Sequence changes in a minibinder against ferroxidase

The target was a ferroxidase from Dikarya.

Target sequence: MDEYHALSDKAMDDILATLEEVVETRGNTNHEVDYHSGVLTLHLGQSGTYVINKQPPNKQIWLSSPISGPKRYDYHEETRTWVYSRDNRTLDGLLSEELSTIFGEPIKFSLD

Starting binder sequence: PPLSKEERKKRVEELKKKFLKGMPNMSEEKKKDYLEMFEGMAKYYPDIDPLELFKLLLKPQEGKKGEYGEEVKKLMKELEQ

A model of the two together, with the target as the first chain:
């Protein structure tokens, strides 16, 4: 369990840091990010709202995307990535793709 | 004041029933997915009101482009009463 929290806290902190940068440099007054008690909320105005939260009982990170819907990510030690088993995509890959589309420019998440 | 453990459980079950009634066009598989996520969040985040967790879970789908956007919007409005 301590390893899960170390890995998931780093992922959430990295996501938050990237989102704070994106909102500050590319966003407007309708964009904001908030992170409290393991729950991250990203408001993107008309583009919708993302919710990302830790789920320690399952050793997962959960994502609710306005574009692609709910996702539940497991950590894969071999690749050191968070992966959703139903689509085999990484959490950072999905966020990079969807946010790049929303903002119309490359935005890269890296969760290493 | 915070809900007791039993009041919280009752509130969670009430919200699940309202979800099922309010989402007639959602597939049974998707309904199951959301309910499992809501239950998991409610158990793990005991200091957050179940209503707020429910709203957080559904908020991404509230919007004109969300798959269930109108149903979610209507349900969210009813829950504010």
């Amino acid at each position: 369990m301590d390893e899960y929290h170390a890995l998931s806290d780093k992922a959430m902190d990295d996501i938050l840091a990237t989102l704070e940068e994106v909102v500050e440099t590319r966003g407007n007054t309708n964009h904001e990010v908030d992170y409290h008690s393991g729950v991250l909320t990203l408001h993107l105005g008309q583009s919708g709202t993302y919710v990302i939260n830790k789920q320690p009982p399952n050793k997962q990170i959960w994502l609710s995307s306005p574009i692609s819907g709910p996702k539940r990510y497991d950590y894969h030690e071999e690749t050191r990535t968070w992966v959703y088993s139903r689509d085999n995509r990484t959490l950072d890959g999905l966020l990079s793709e969807e946010l790049s589309t929303i903002f119309g420019e490359p935005i890269k998440f890296s969760l290493d | 004041p915070p809900l007791s453990k039993e009041e919280r459980k009752k509130r969670v079950e009430e919200l699940k029933k309202k979800f099922l009634k309010g989402m007639p066009n959602m597939s049974e598989e998707k309904k199951k997915d959301y309910l499992e996520m809501f239950e998991g969040m409610a158990k793990y985040y005991p200091d957050i009101d179940p209503l707020e967790l429910f709203k957080l879970l559904l908020k991404p789908q509230e919007g004109k482009k969300g798959e269930y956007g109108e149903e979610v919007k209507k349900l969210m409005k009813e829950l504010e009463q």

All structures and all shifts in binding were computed, not measured.

Design 1. The starting binder received D33H in helix 2 and P60A in helix 3. D33 had formed a salt bridge with target R72, and P60 had rested against target T49, V51, S64 and P66. Modeling suggested that the binder lost affinity, so the starting binder remained the parent sequence, meaning the best design so far. No reliable bound arrangement emerged. Losing the charge pair, the proline ring's packing or both may have been responsible.

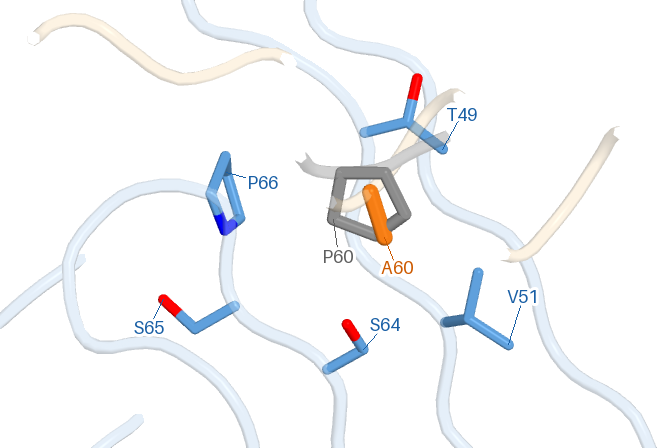
Binder change P60A, with the old side chain in gray, the new one in orange and target T49, V51, S64, S65 and P66 in blue. Only one of the repeated predictions is pictured each time, with dashes for its possible hydrogen bonds; the text counts only contacts that most of the models share.

Design 2. K30L replaced a helix 2 lysine that only grazed target P70. The variant was predicted to bind more strongly than the parent sequence, and the change was kept. L30 packed against P70, probably because a branched hydrocarbon covers a nonpolar proline ring better than a flexible, charged side chain does.

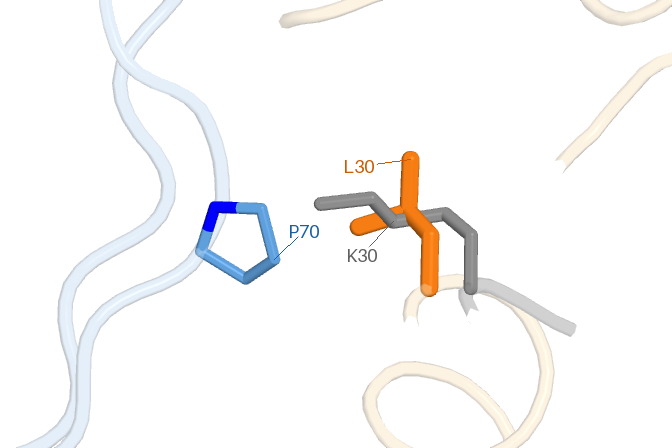
Binder change K30L beside target P70.

Design 3. E29K and G40D were combined in helix 2, where E29 had formed a salt bridge with target R86 and the G40 backbone had hydrogen-bonded to target Q55. In predicted binding, the pair made the binder inferior to the parent sequence, and both were dropped. The binder could not be placed with confidence. Lysine may have repelled R86, or aspartate may have crowded a spot where glycine allowed a close approach.

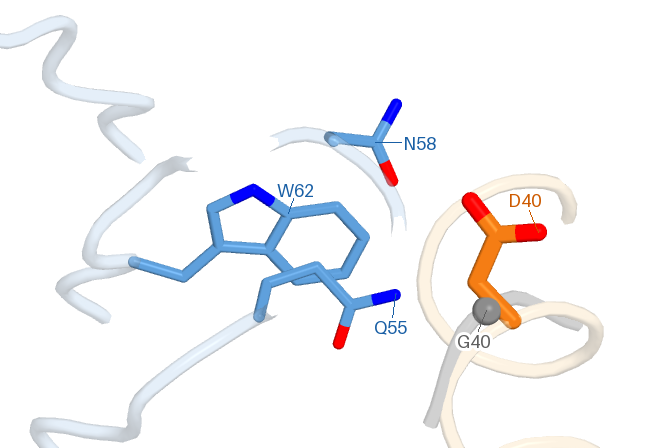
Binder change G40D with target Q55, N58 and W62.

Design 4. K5P altered a helix 1 residue with no lasting target contact. By the model's reckoning, the variant was about as good a binder as the parent sequence, which stayed in place. P5 also made no lasting contact. Proline often disrupts helices, but was perhaps tolerated so near the start of one.

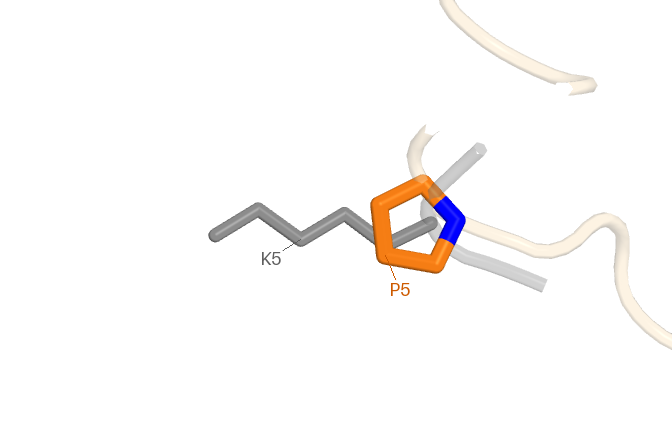
Binder change K5P, with no target residue close enough to draw.

Design 5. M37F in helix 2 accompanied F54L, L57V and K59E in helix 3. M37 had lain against target W62 and P70, the L57 backbone had hydrogen-bonded to target S64, and K59 had leaned on target T49; F54 had no stable contact. Modeling suggested that the binder lost affinity, and the set was discarded. F37 packed against target W62, L63 and S64, while binder M41 lost its contact with W62. V57 only brushed S64, E59 stayed on T49, and L54 remained unengaged. The rigid phenylalanine may have displaced M41, although no single change could be blamed.

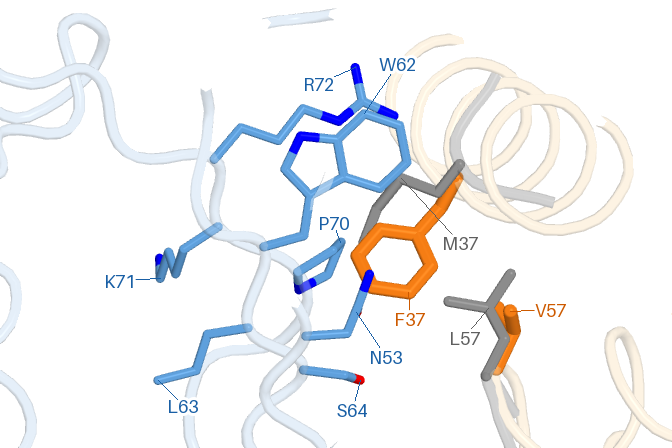
Binder changes M37F and L57V with target N53, W62, L63, S64, P70, K71 and R72.

Design 6. Y34L replaced a helix 2 tyrosine that sat against target P70. Computed binding was stronger than for the parent sequence, and the change was carried forward. L34 still met P70. New hydrogen bonds joined the binder's D33 backbone to target R72 and binder K64 to the target's I67 backbone. Meanwhile, binder L57 and Q61 lost their hydrogen bonds to target S64 and S65, and binder P60 left target P66. The smaller side chain may have let the binder settle differently.

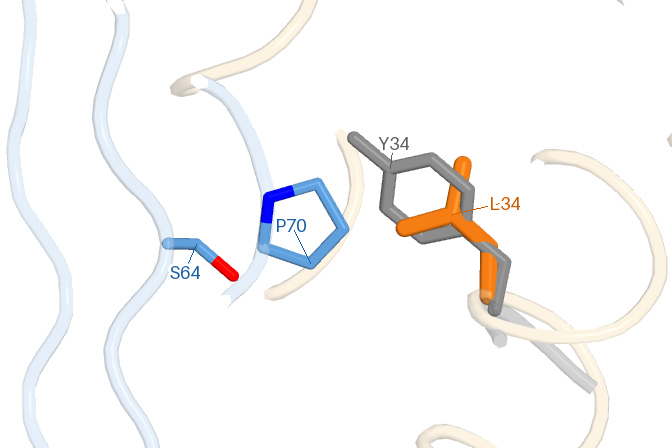
Binder change Y34L with target S64 and P70.

Design 7. L56V and P60F were made in helix 3. L56 had lightly touched target V39, T41 and V51, and P60 had nestled against target T49, V51 and S64. The changes made the binder far inferior to the parent sequence in modeled binding and were rejected. V56 skimmed T41 and V51, while F60 packed only against S64. Binder M41, K59 and K64 lost their respective contacts with target W62, T49 and I67. Phenylalanine was plausibly too bulky for the proline's site, though the shorter valine may have contributed.

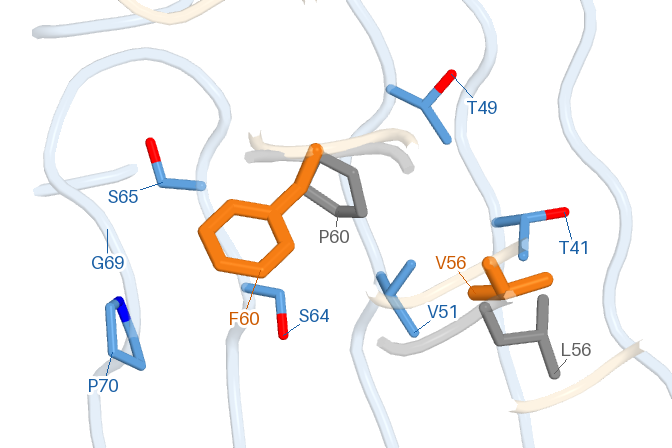
Binder changes P60F and L56V with target T41, T49, V51, S64, S65, G69 and P70.

Design 8. D49S and G63V altered two loop residues, neither in steady contact with the target. The model rated the variant a stronger binder than the parent sequence, and both changes were kept. V63 now lay against target P66, whereas S49 formed no lasting contact. The added nonpolar packing was a likely explanation, but the two changes were not tested separately.

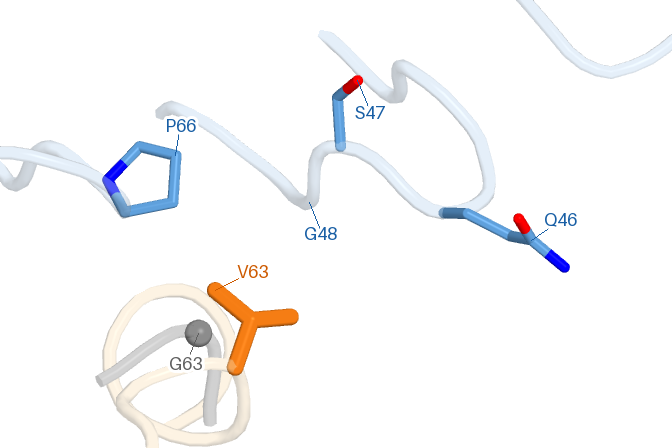
Binder change G63V with target Q46, S47, G48 and P66.

Design 9. K10R in helix 1 and K65P in a loop replaced lysines that had no persistent target contact. Modeling suggested that the binder roughly retained its affinity, and the parent sequence was left unchanged. Neither new residue engaged the target, which probably explained the lack of effect.

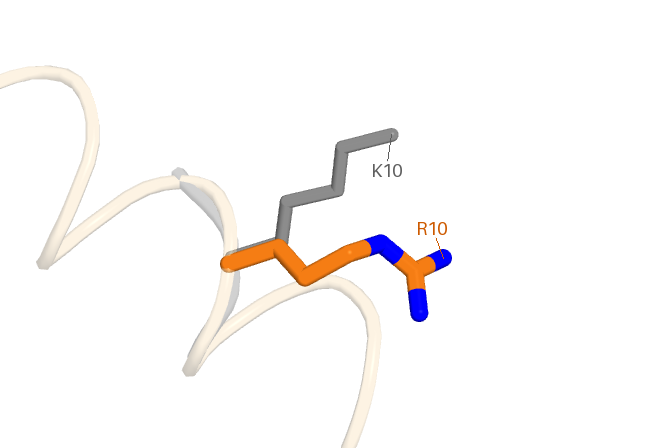
Binder change K10R, with no target residue near enough to show.

Design 10. L34G, E36F and Y44W in helix 2 were combined with Y45Q in the following loop. L34 had by now only grazed target P70, E36 had formed a salt bridge with target R72, and Y44 had covered target P56 and P57. Y45 had packed against target G38 and V39 and hydrogen-bonded to the target backbone at G38 and K54. The variant was predicted to bind far less strongly than the parent sequence and was discarded. No dependable complex was obtained. Glycine may have loosened the helix, the new aromatic rings may have fitted poorly, and glutamine probably could not reproduce tyrosine's reach and packing; these effects could not be separated.

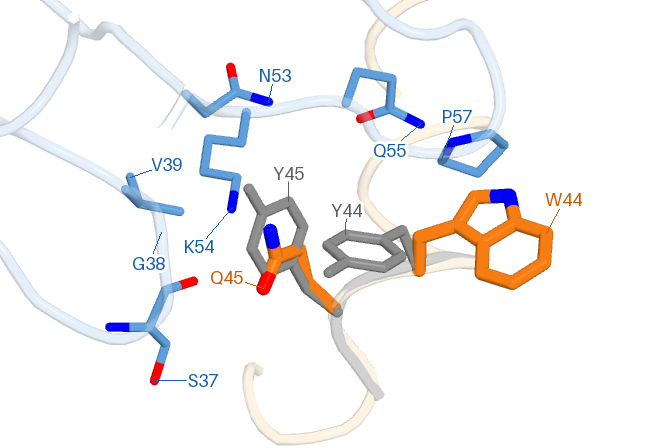
Binder changes Y45Q and Y44W with target S37, G38, V39, N53, K54, Q55 and P57.

Design 11. K59E was made alone, at the helix 3 lysine resting on target T49. In expected binding, it left the binder on par with the parent sequence and was not adopted. E59 kept the packing and added hydrogen bonds to target H43 and T49, whose benefit may have been offset by the cost of stripping water from a carboxylate. The result suggested that the loss in design 5 involved the other changes.

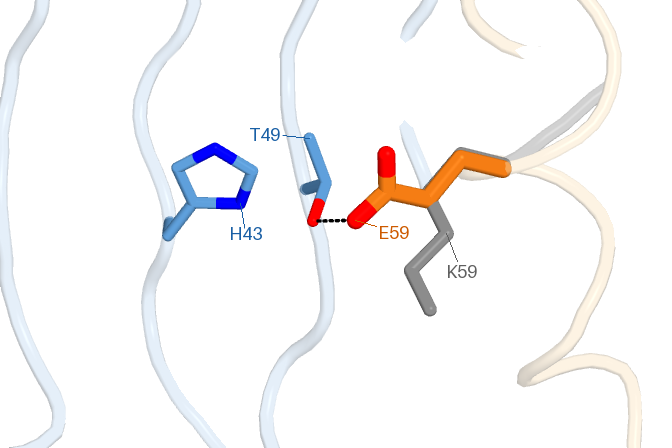
Binder change K59E with target H43 and T49.

Design 12. K17E reversed the charge of a helix 1 residue that lacked a stable target contact. By the model's reckoning, the variant bound about as well as the parent sequence, and the change was set aside. E17 likewise found no partner on the target, so charge here seemed to matter little.

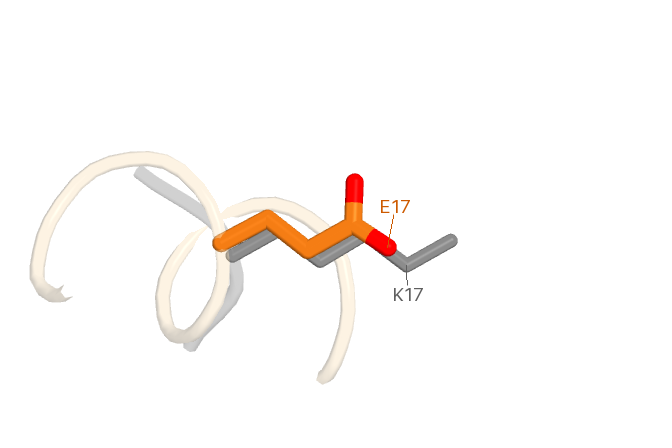
Binder change K17E, with no target residue within drawing range.

Design 13. Y68A and E70K altered helix 4, where neither residue had consistently touched the target. Modeling suggested that the binder gained affinity, and both changes entered the parent sequence. The new residues also stayed out of contact. Elsewhere, binder D33 gained packing against target P70, and binder K64 lost its hydrogen bond to the target's I67 backbone. These contacts did not clearly explain the gain.

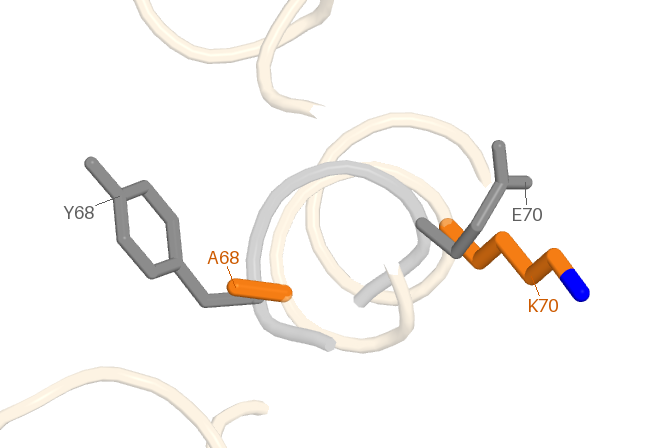
Binder changes Y68A and E70K, with no target residue close enough to draw.

Design 14. E29M in helix 2 was paired with P60A in helix 3. E29 had formed a salt bridge with target R86, and P60 had packed against target T49, V51 and S64. Predicted binding was weaker than for the parent sequence, and neither change was kept. M29 scarcely reached R86, and A60 retained only S64. Binder D33 lost its salt bridge to target R72, although binder Y45 gained packing with target G38, and binder L56 with target T41 and V51. The lost charge pairs and the smaller residue at position 60 probably outweighed those additions. As in design 1, P60A was not isolated.

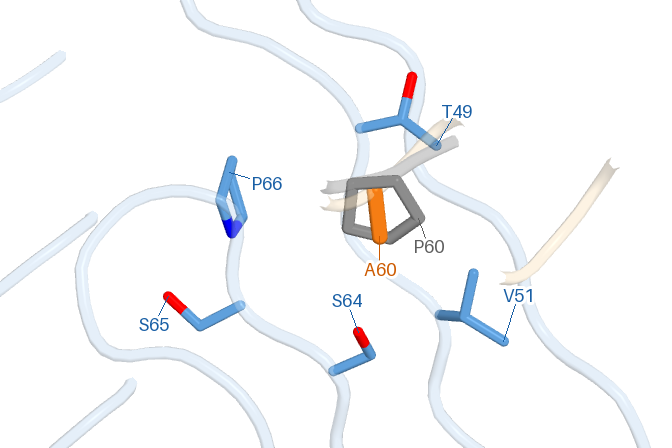
Binder change P60A with target T49, V51, S64, S65 and P66.

Design 15. D33W replaced a helix 2 aspartate that formed salt bridges with target R72 and R86, touched target P70 and hydrogen-bonded through its backbone to R72. The change made the binder far inferior to the parent sequence in computed binding and was rejected. W33 spread across target P70, K71 and R72, but the salt bridges and hydrogen bond were gone. A large aromatic surface apparently could not substitute for a compact negative charge beside the arginines.

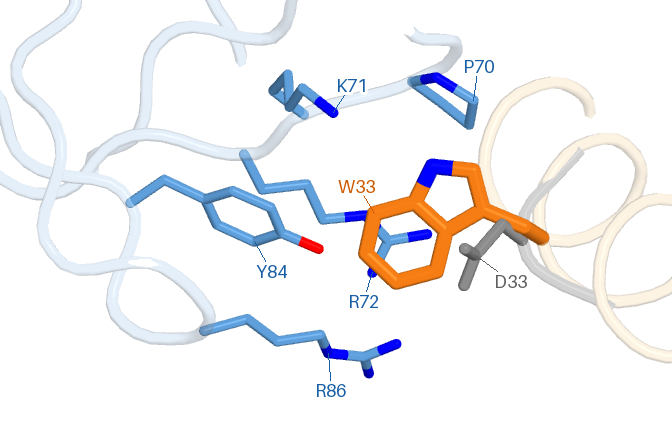
Binder change D33W with target P70, K71, R72, Y84 and R86.

Design 16. V63I enlarged a loop residue lying against target G48 and P66. The model judged the variant about as good a binder as the parent sequence, so valine stayed. I63 touched the same residues, suggesting that valine already covered the useful surface.

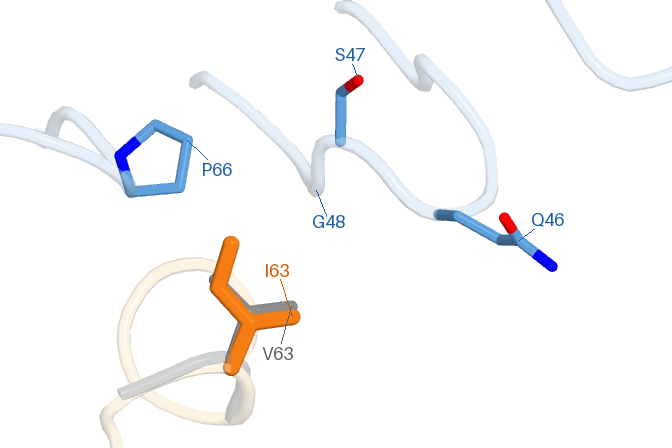
Binder change V63I with target Q46, S47, G48 and P66.

Design 17. G22A, K43E, K59E and K73R were made in helices 1, 2, 3 and 4, respectively. Only K59 had a steady contact, against target T49. Modeling suggested that the binder gained affinity, and all four were carried forward. E59 again packed against T49 and hydrogen-bonded to it and to target H43, while the others made no lasting contact. Because K59E alone had been neutral in design 11, these bonds did not readily explain the gain. Helix stabilization by alanine or the altered surface charge might have helped.

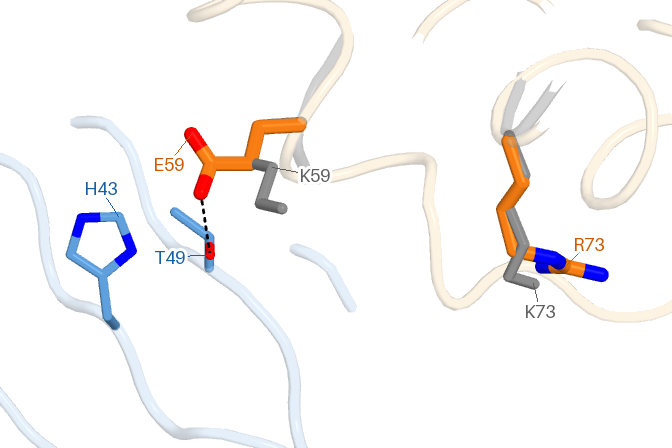
Binder changes K59E and K73R with target H43 and T49.

Design 18. L57P and E59D were introduced into helix 3. L57 had brushed target S64, and E59 had packed against target T49 and hydrogen-bonded to it and to target H43. The variant was expected to bind far less strongly than the parent sequence and was dropped. Its position on the target was uncertain. Proline may have distorted the helix, and the shorter aspartate may have fallen short of glutamate's partners.

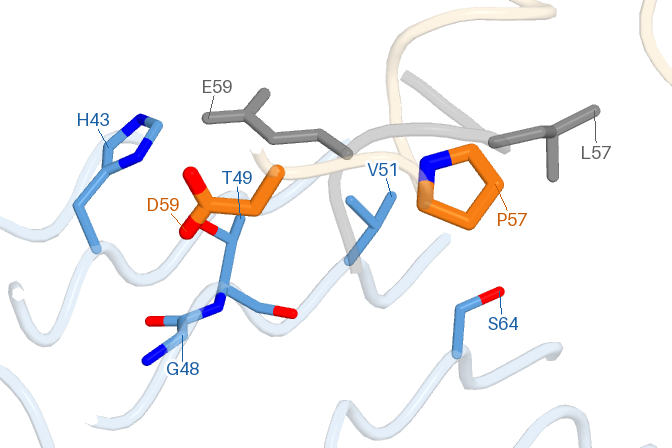
Binder changes E59D and L57P, laid onto the earlier design's pose, with target H43, G48, T49, V51 and S64.

Design 19. P1G altered the binder's first residue, which had no steady target contact, and E36L replaced the helix 2 glutamate that formed a salt bridge with target R72. In predicted binding, the pair made the binder superior to the parent sequence, and both were kept. L36 packed against target W62 and R72, G1 remained unengaged, and binder D33 lost its backbone hydrogen bond to R72. With D33 still pairing with the arginine's charge, nonpolar packing may have been worth more than another salt bridge, although E36L was not tested alone.

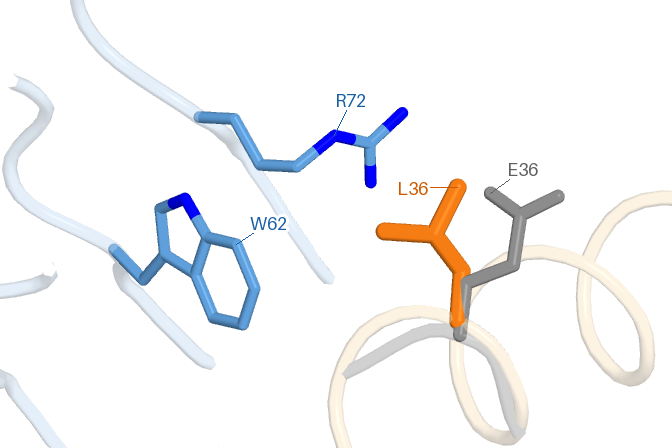
Binder change E36L with target W62 and R72.

Design 19 was the best overall, with a confidently modeled interface and far stronger predicted binding than the starting binder. It carried P1G, G22A, K30L, Y34L, E36L, K43E, D49S, K59E, G63V, Y68A, E70K and K73R.

Final binder sequence: GPLSKEERKKRVEELKKKFLKAMPNMSEELKKDLLLMFEGMAEYYPDISPLELFKLLLEPQEVKKGEAGKEVRKLMKELEQ

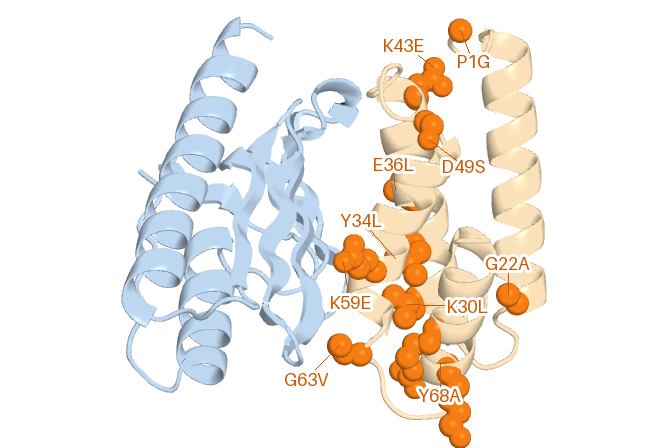
The whole final complex, with the target in pale blue, the binder in pale orange and side chains that differ from the start as orange spheres.

Against this target, the predictions favored a binder whose helix 2 placed acidic residues beside a nonpolar strip. Binder D33 paired with target R72 and R86 and had the clearest support, while binder E29 also met R86. Leucine was preferred to lysine at binder position 30 and to tyrosine at 34, both near target P70. Binder L36, M37 and M41 gathered nonaromatic, hydrophobic side chains around target W62. Farther along, binder G40 approached target Q55, binder Y44 covered target P56 and P57, and binder Y45 combined packing with hydrogen bonds to the target backbone.

In helix 3 and the loop beyond, the predictions favored a compact proline at binder position 60 against target T49, V51 and S64, and valine or isoleucine at 63 against target P66. Binder position 59 accepted lysine or glutamate. The predictions disfavored trading the charge of binder D33 for bulk. On the less direct evidence of combined changes, they also argued against removing the binder's charge at 29, putting phenylalanine at 37, replacing G40, P60 or the tyrosines at 44 and 45, and placing helix-disrupting residues at 34 or 57.